# A nanobody against an archaeal TrmB-domain protein

A phenylalanine, with a valine beside it on a helix, offers a nonpolar foothold in a site rich in acidic side chains. The target is an archaeal transcription regulator TrmB N-terminal domain-containing protein. All structures and binding effects described here are computed, and none has been tested by experiment.

Target sequence: MDFLDLEDKEDLEIIFEVFDLNSLQREIFRELEENKLTVQEIADRVDRNRSTAQRALQEMIDKDILMREGKTDKTVYYIYTTLPVSELKEVTLEAIDSWHREVKNKLD

Starting nanobody: QLQLVESGGGLVQAGGSLRLSCTASGSALRMGWFRQGPGKEREFVAVIWVPTGIKYYVDSVKGRFTISRDNAKNTLYLQMNSLKSEDTAVYYCAANERLWSKYPYWGKGTRVTVSS

The two are predicted to dock like this:
Amino acid sequence: MDFLDLEDKEDLEIIFEVFDLNSLQREIFRELEENKLTVQEIADRVDRNRSTAQRALQEMIDKDILMREGKTDKTVYYIYTTLPVSELKEVTLEAIDSWHREVKNKLD
Amino acid sequence: QLQLVESGGGLVQAGGSLRLSCTASGSALRMGWFRQGPGKEREFVAVIWVPTGIKYYVDSVKGRFTISRDNAKNTLYLQMNSLKSEDTAVYYCAANERLWSKYPYWGKGTRVTVSS
């Protein structure tokens, strides 16, 4: 990641850099921007097996960029969603500020 | 170690309201409410970023639940209105003090039962 070089980066690319998303996770995010999907639907859209998609999704959930909600229709299944980009911009700025504070405390 | 203690759970009729509280022993970067319903894994409900107050919610609770924090008391709240039977769960307070890590600190949970 070269977070010090913002030339030619779009807003969403900056967000992805700060959240340290890999290429698969970026593709997953874009599929979820307009859709609420199950893990199998995500796996199909990004052309990966279920277990690979599930691992990528779990990492994104750990970073609070995705959410999942359990639904019950005969069996339990999960629907995945993203935060809106407008909210992610604010979270991204907070993440940078928090990192700056952490670095300052370490270097003091 | 950050200690989290929840309270405020109970039995309530559908359409009713409850307010959950979580007192933290120290500061956090993110605090949130998670829940585990019957036969489900623990799932996200709402989170607040402590320094800025940025909040977000899972879709099923938007407009009904409100997360908030009293900085002076170091206490996180979840106001739950228009409760539905599907909201029945053990609710957990969780906190994180570092970027991009899992939530390492969890309370013991407080039970919410919504009857019809």

Numbering is sequential along each chain, with no antibody scheme, and every mutation is in the binder. Each step is compared with the baseline, the best design up to that point.

Step 1. Trp100→Tyr, in the third binding loop (CDR3), gives a poorer predicted binder. The tryptophan rests against target Val18, Phe19 and Lys63, whereas the variant cannot be placed reliably. The smaller, more polar ring probably covers this patch less well.

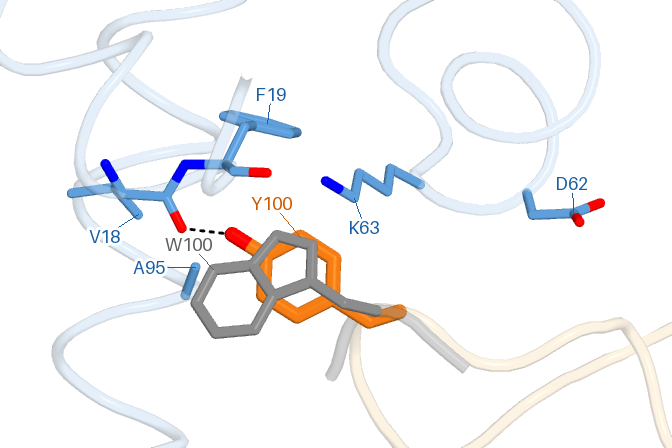
Trp100→Tyr near target Val18, Phe19 and Lys63, with the old side chain gray, the new one orange and target residues blue. Each close-up shows one of several predicted models, with close polar atoms joined by dashes; the text follows the consensus of the predictions, so the two can differ.

Step 2. Pro51→Asp, Tyr56→Phe and Ser101→Asp leave predicted binding about the same, and the baseline stands. In CDR2, Asp51 gains a salt bridge to target Arg101 and a backbone hydrogen bond to target Glu94, but puts its negative charge near that glutamate. Phe56 keeps target Leu83 and adds Glu87, while position 101 stays peripheral. The gains and the repulsion may cancel.

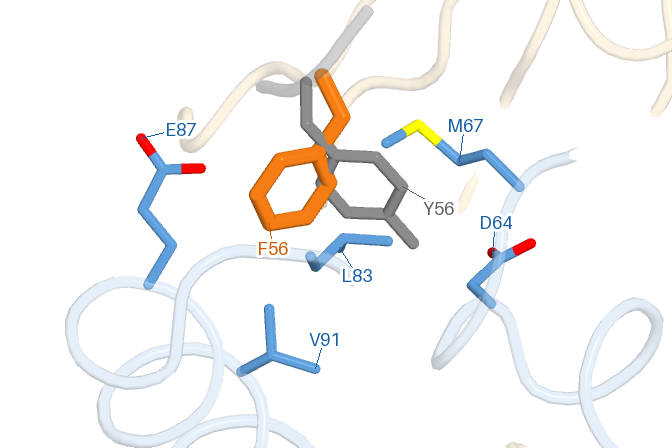
Tyr56→Phe with target Met67, Leu83 and Glu87.

Step 3. With Arg30→Tyr, Tyr56→Ile and Trp100→Tyr, the modelled interface deteriorates. No dependable arrangement emerges. Tyrosine cannot reproduce the salt bridge from Arg30 to target Asp64, although Trp100→Tyr, already unfavorable alone, could account for the result.

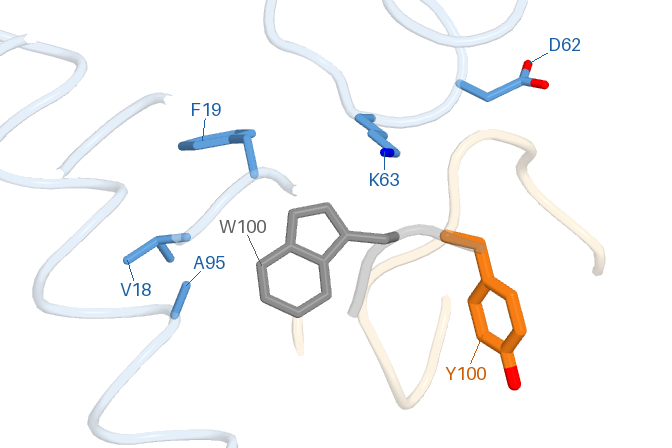
Trp100→Tyr, overlaid on the baseline pose, with target Val18, Phe19 and Lys63.

Step 4. The variant carrying Arg98→Tyr and Trp100→Gln is a poorer predicted binder. It gives up both the charge that pairs with target Glu102 and the ring that covers target Val18 and Phe19, and its placement is uncertain. The two costs cannot be separated.

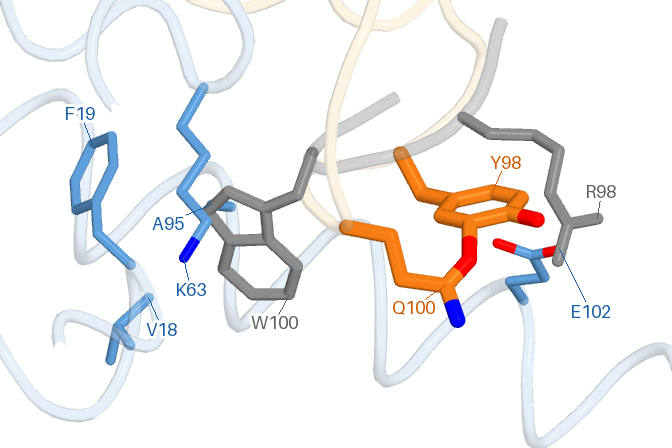
Trp100→Gln and Arg98→Tyr with target Val18, Phe19 and Glu102.

Step 5. Thr52→Tyr and Tyr103→His make the modelled interface deteriorate. In the baseline, Thr52 only grazes target Glu94, and Tyr103 hydrogen-bonds to target Asp64. Added bulk at 52 or shorter reach at 103 may be responsible, but there is no trustworthy structure to distinguish them.

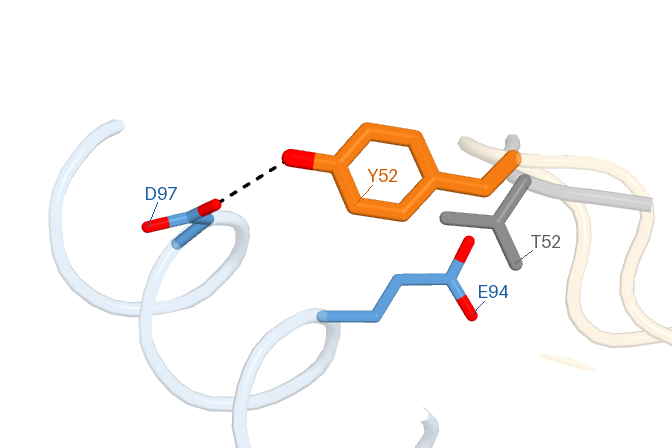
Thr52→Tyr with target Glu94 and Asp97.

Step 6. Arg30→His, in CDR1, yields a poorer predicted binder. The complex is no longer modelled with confidence. Histidine is shorter than arginine and mostly neutral, so it probably cannot sustain the salt bridge to target Asp64.

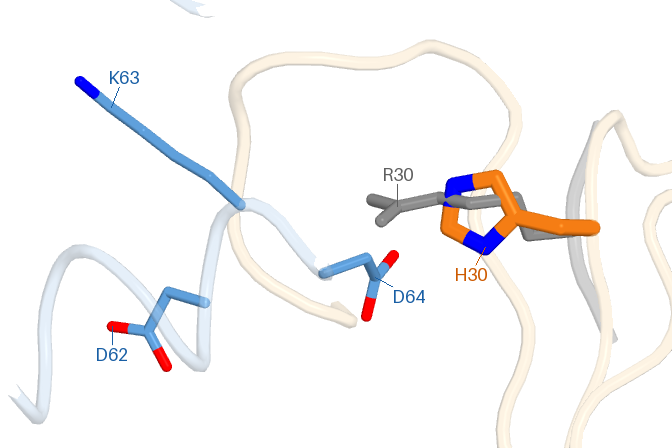
Arg30→His with target Asp62, Lys63 and Asp64.

Step 7. With Pro51→Gly, Ile54→Val and Ser101→Lys, the modelled interface improves, and all three enter the baseline. Gly51 forms a backbone hydrogen bond to target Glu94, which binder Thr52 now engages through both backbone and side chain. Val54 meets target Glu87, Glu90 and Val91, where isoleucine met only Glu90. Lys101 stays marginal, while binder Trp100 gains a hydrogen bond to the backbone of target Val18. Removing proline may let CDR2 settle against the helix, though no mutation is isolated.

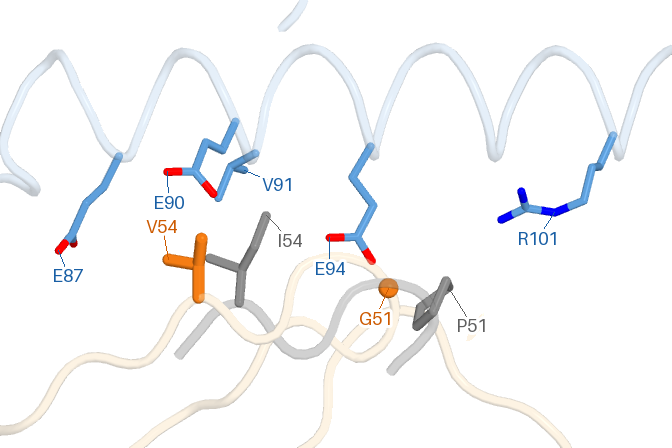
Ile54→Val and Pro51→Gly with target Glu87, Glu90, Val91 and Glu94.

Step 8. Val54→Phe with Arg98→Asn produces a poorer predicted binder. Phe54 trades target Glu90 for Leu83, and the short, neutral Asn98 loses the salt bridge to target Glu102. Binder Trp100 also loses its packing against target Val18, Phe19 and Lys63, suggesting that the cost extends beyond the mutated positions.

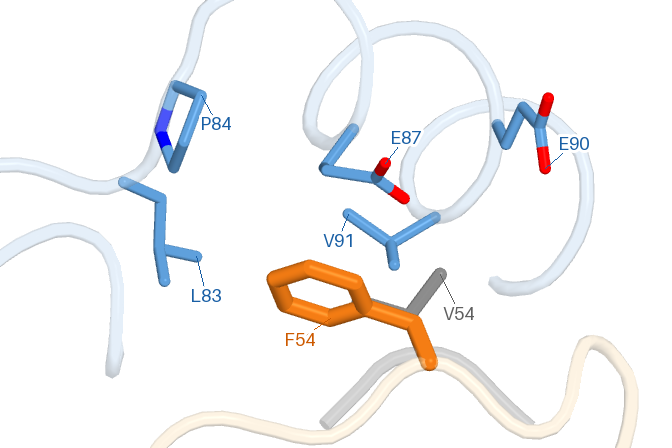
Val54→Phe with target Leu83, Glu87, Glu90 and Val91.

Step 9. Arg30→Lys makes a better predicted binder and is carried forward. Lysine preserves the salt bridge to target Asp64, which, given the histidine result, suggests that positive charge matters here. Binder Val54 gains target Leu83 and binder Leu99 gains target Phe19, but Trp100 and Tyr103 let go of target Val18 and Asp64, respectively. These mixed changes do not clearly explain the gain.

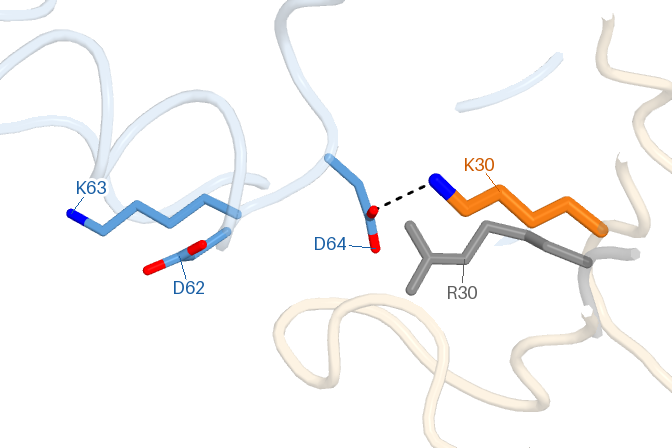
Arg30→Lys with target Asp62, Lys63 and Asp64.

Step 10. With Leu29→Tyr, Trp49→Asn and Tyr56→Ile, the modelled interface deteriorates sharply. In the baseline, Leu29 touches target Glu94, Trp49 covers target Val91 and Glu94, and Tyr56 lies across target Met67, Thr81 and Leu83. The variant finds no convincing fit, plausibly because two broad aromatic surfaces disappear together.

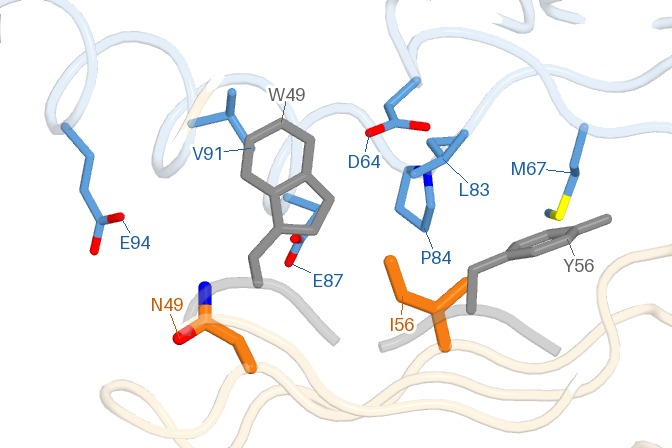
Tyr56→Ile and Trp49→Asn with target Met67, Leu83, Val91 and Glu94.

Step 11. Thr52→Ser and Leu99→Pro give a better predicted binder, which becomes the baseline. Serine retains the hydrogen bonds to target Glu94. Pro99 leaves target Val18 and Phe19 and sits against Ala95 and Trp99. Binder Trp100 exchanges target Asp20 and Lys63 for Val18, Ala95 and Trp99. Proline may shape the loop so that the indole reaches more nonpolar surroundings, although serine could also contribute.

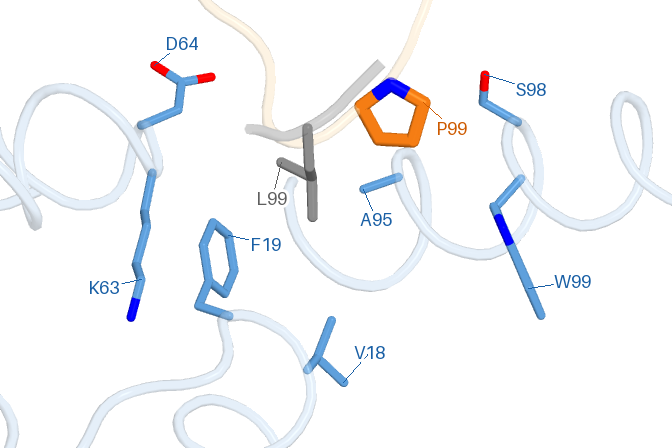
Leu99→Pro with target Val18, Phe19, Ala95 and Trp99.

Step 12. The design with Ser52→Lys and Trp100→Arg is a far poorer predicted binder. Arg100 touches target Phe19 and hydrogen-bonds to the Val18 backbone, but lacks the indole's wider packing. The nanobody shifts, and its Val54 leaves target Leu83 and Glu87. New salt bridges, including one from Lys52 to target Glu90, apparently cannot compensate.

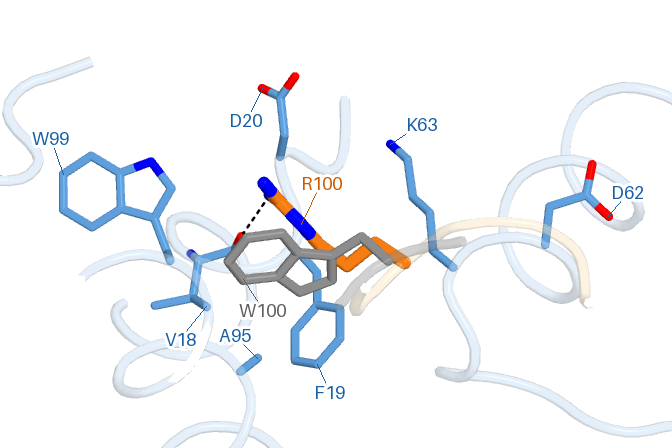
Trp100→Arg with target Val18, Phe19, Ala95 and Trp99.

Step 13. Arg98→Glu leaves predicted binding essentially unchanged and is not retained. The salt bridge to target Glu102 becomes a contact between like charges. Tolerance of this reversal suggests that the bridge contributes little.

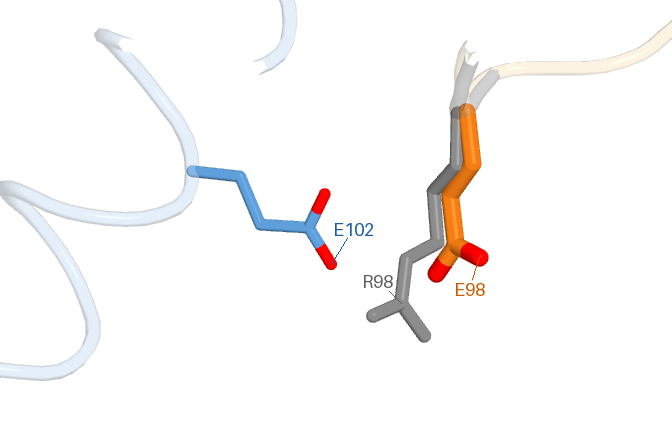
Arg98→Glu with target Glu102.

Step 14. Trp49→Ala causes the modelled interface to deteriorate greatly. The tryptophan spans target Leu83 and Val91, and without it the nanobody has no well-defined placement. A methyl group presumably leaves too much of this hydrophobic surface uncovered.

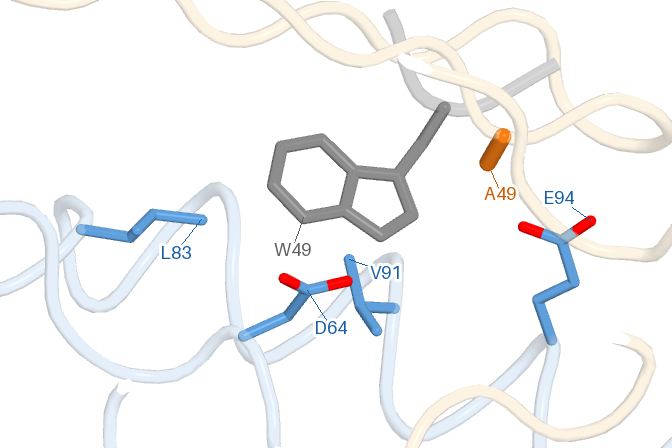
Trp49→Ala with target Leu83, Val91 and Glu94.

Step 15. Tyr56→His and Pro99→Leu make a much poorer predicted binder. His56 keeps target Met67 and Leu83 but loses Thr81. Binder positions 99 and 100 both lose target Trp99, and binder Lys102 loses its salt bridge to target Asp62. Reduced packing may outweigh the hydrogen bonds gained elsewhere, with each mutation's share unknown.

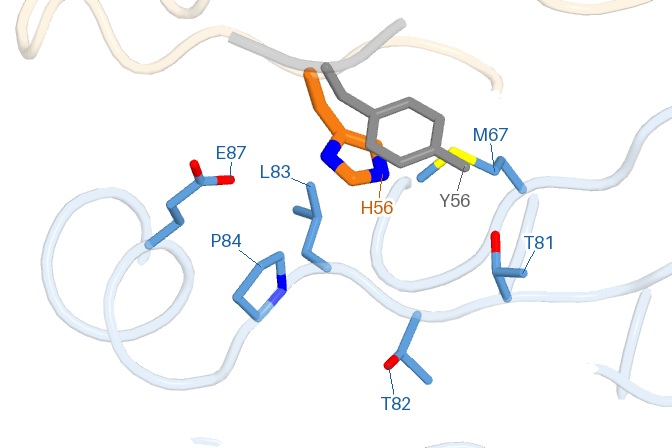
Tyr56→His with target Met67, Thr81 and Leu83.

Step 16. With Trp49→His, Gly51→Glu and Val54→Phe, the modelled interface deteriorates severely. His49 hydrogen-bonds to target Glu94 and Glu51 pairs with target Arg101, but positions 49 and 54 lose target Leu83. The nanobody moves, and the backbone hydrogen bonds from 51 and 52 to target Glu94 vanish. Together the mutations seem to unseat CDR2.

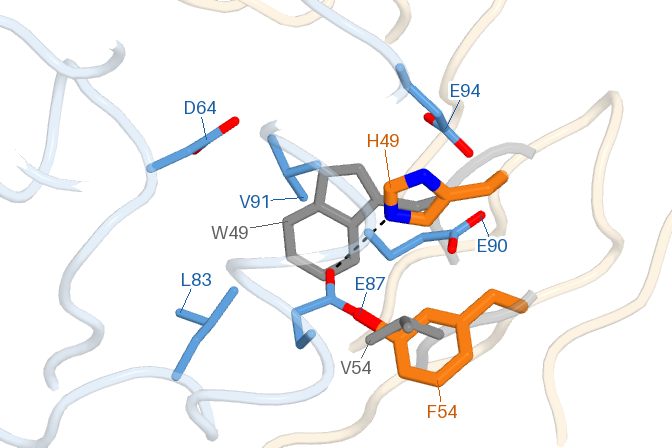
Trp49→His and Val54→Phe with target Leu83, Glu87, Val91 and Glu94.

The best design is the one from step 11, carrying Arg30→Lys, Pro51→Gly, Thr52→Ser, Ile54→Val, Leu99→Pro and Ser101→Lys. It is a far better predicted binder than the start, and its interface is modelled with moderate confidence.

Final sequence: QLQLVESGGGLVQAGGSLRLSCTASGSALKMGWFRQGPGKEREFVAVIWVGSGVKYYVDSVKGRFTISRDNAKNTLYLQMNSLKSEDTAVYYCAANERPWKKYPYWGKGTRVTVSS

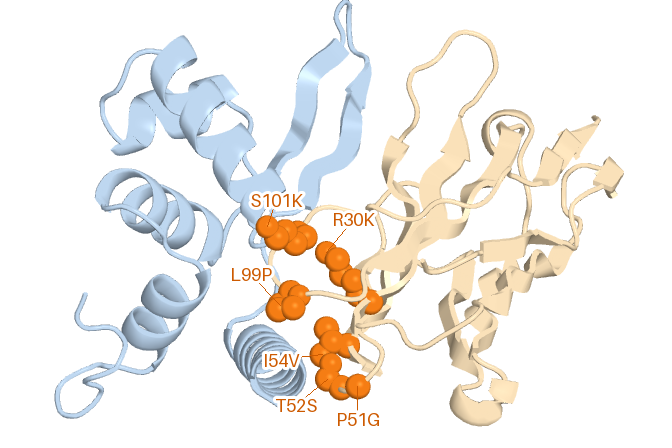
The final complex, with the target pale blue, the binder pale orange and side chains that differ from the start as orange spheres.

The predictions favor two tryptophan anchors on the binder: Trp49 over target Leu83 and Val91, and Trp100 against target Val18, Phe19, Ala95 and Trp99. They also favor a positive side chain, preferably lysine, at binder position 30 opposite target Asp64, whereas charge at binder position 98 matters little.

On the less direct evidence of combined mutations, they favor binder Tyr56 across target Met67, Thr81 and Leu83, proline at binder position 99, and a compact CDR2, with Gly51 and Ser52 hydrogen-bonding to target Glu94 and Val54 lying along the same helix. They argue against shrinking the aromatic anchors, placing bulky residues at binder positions 52 or 54, and trading nonpolar packing for extra salt bridges.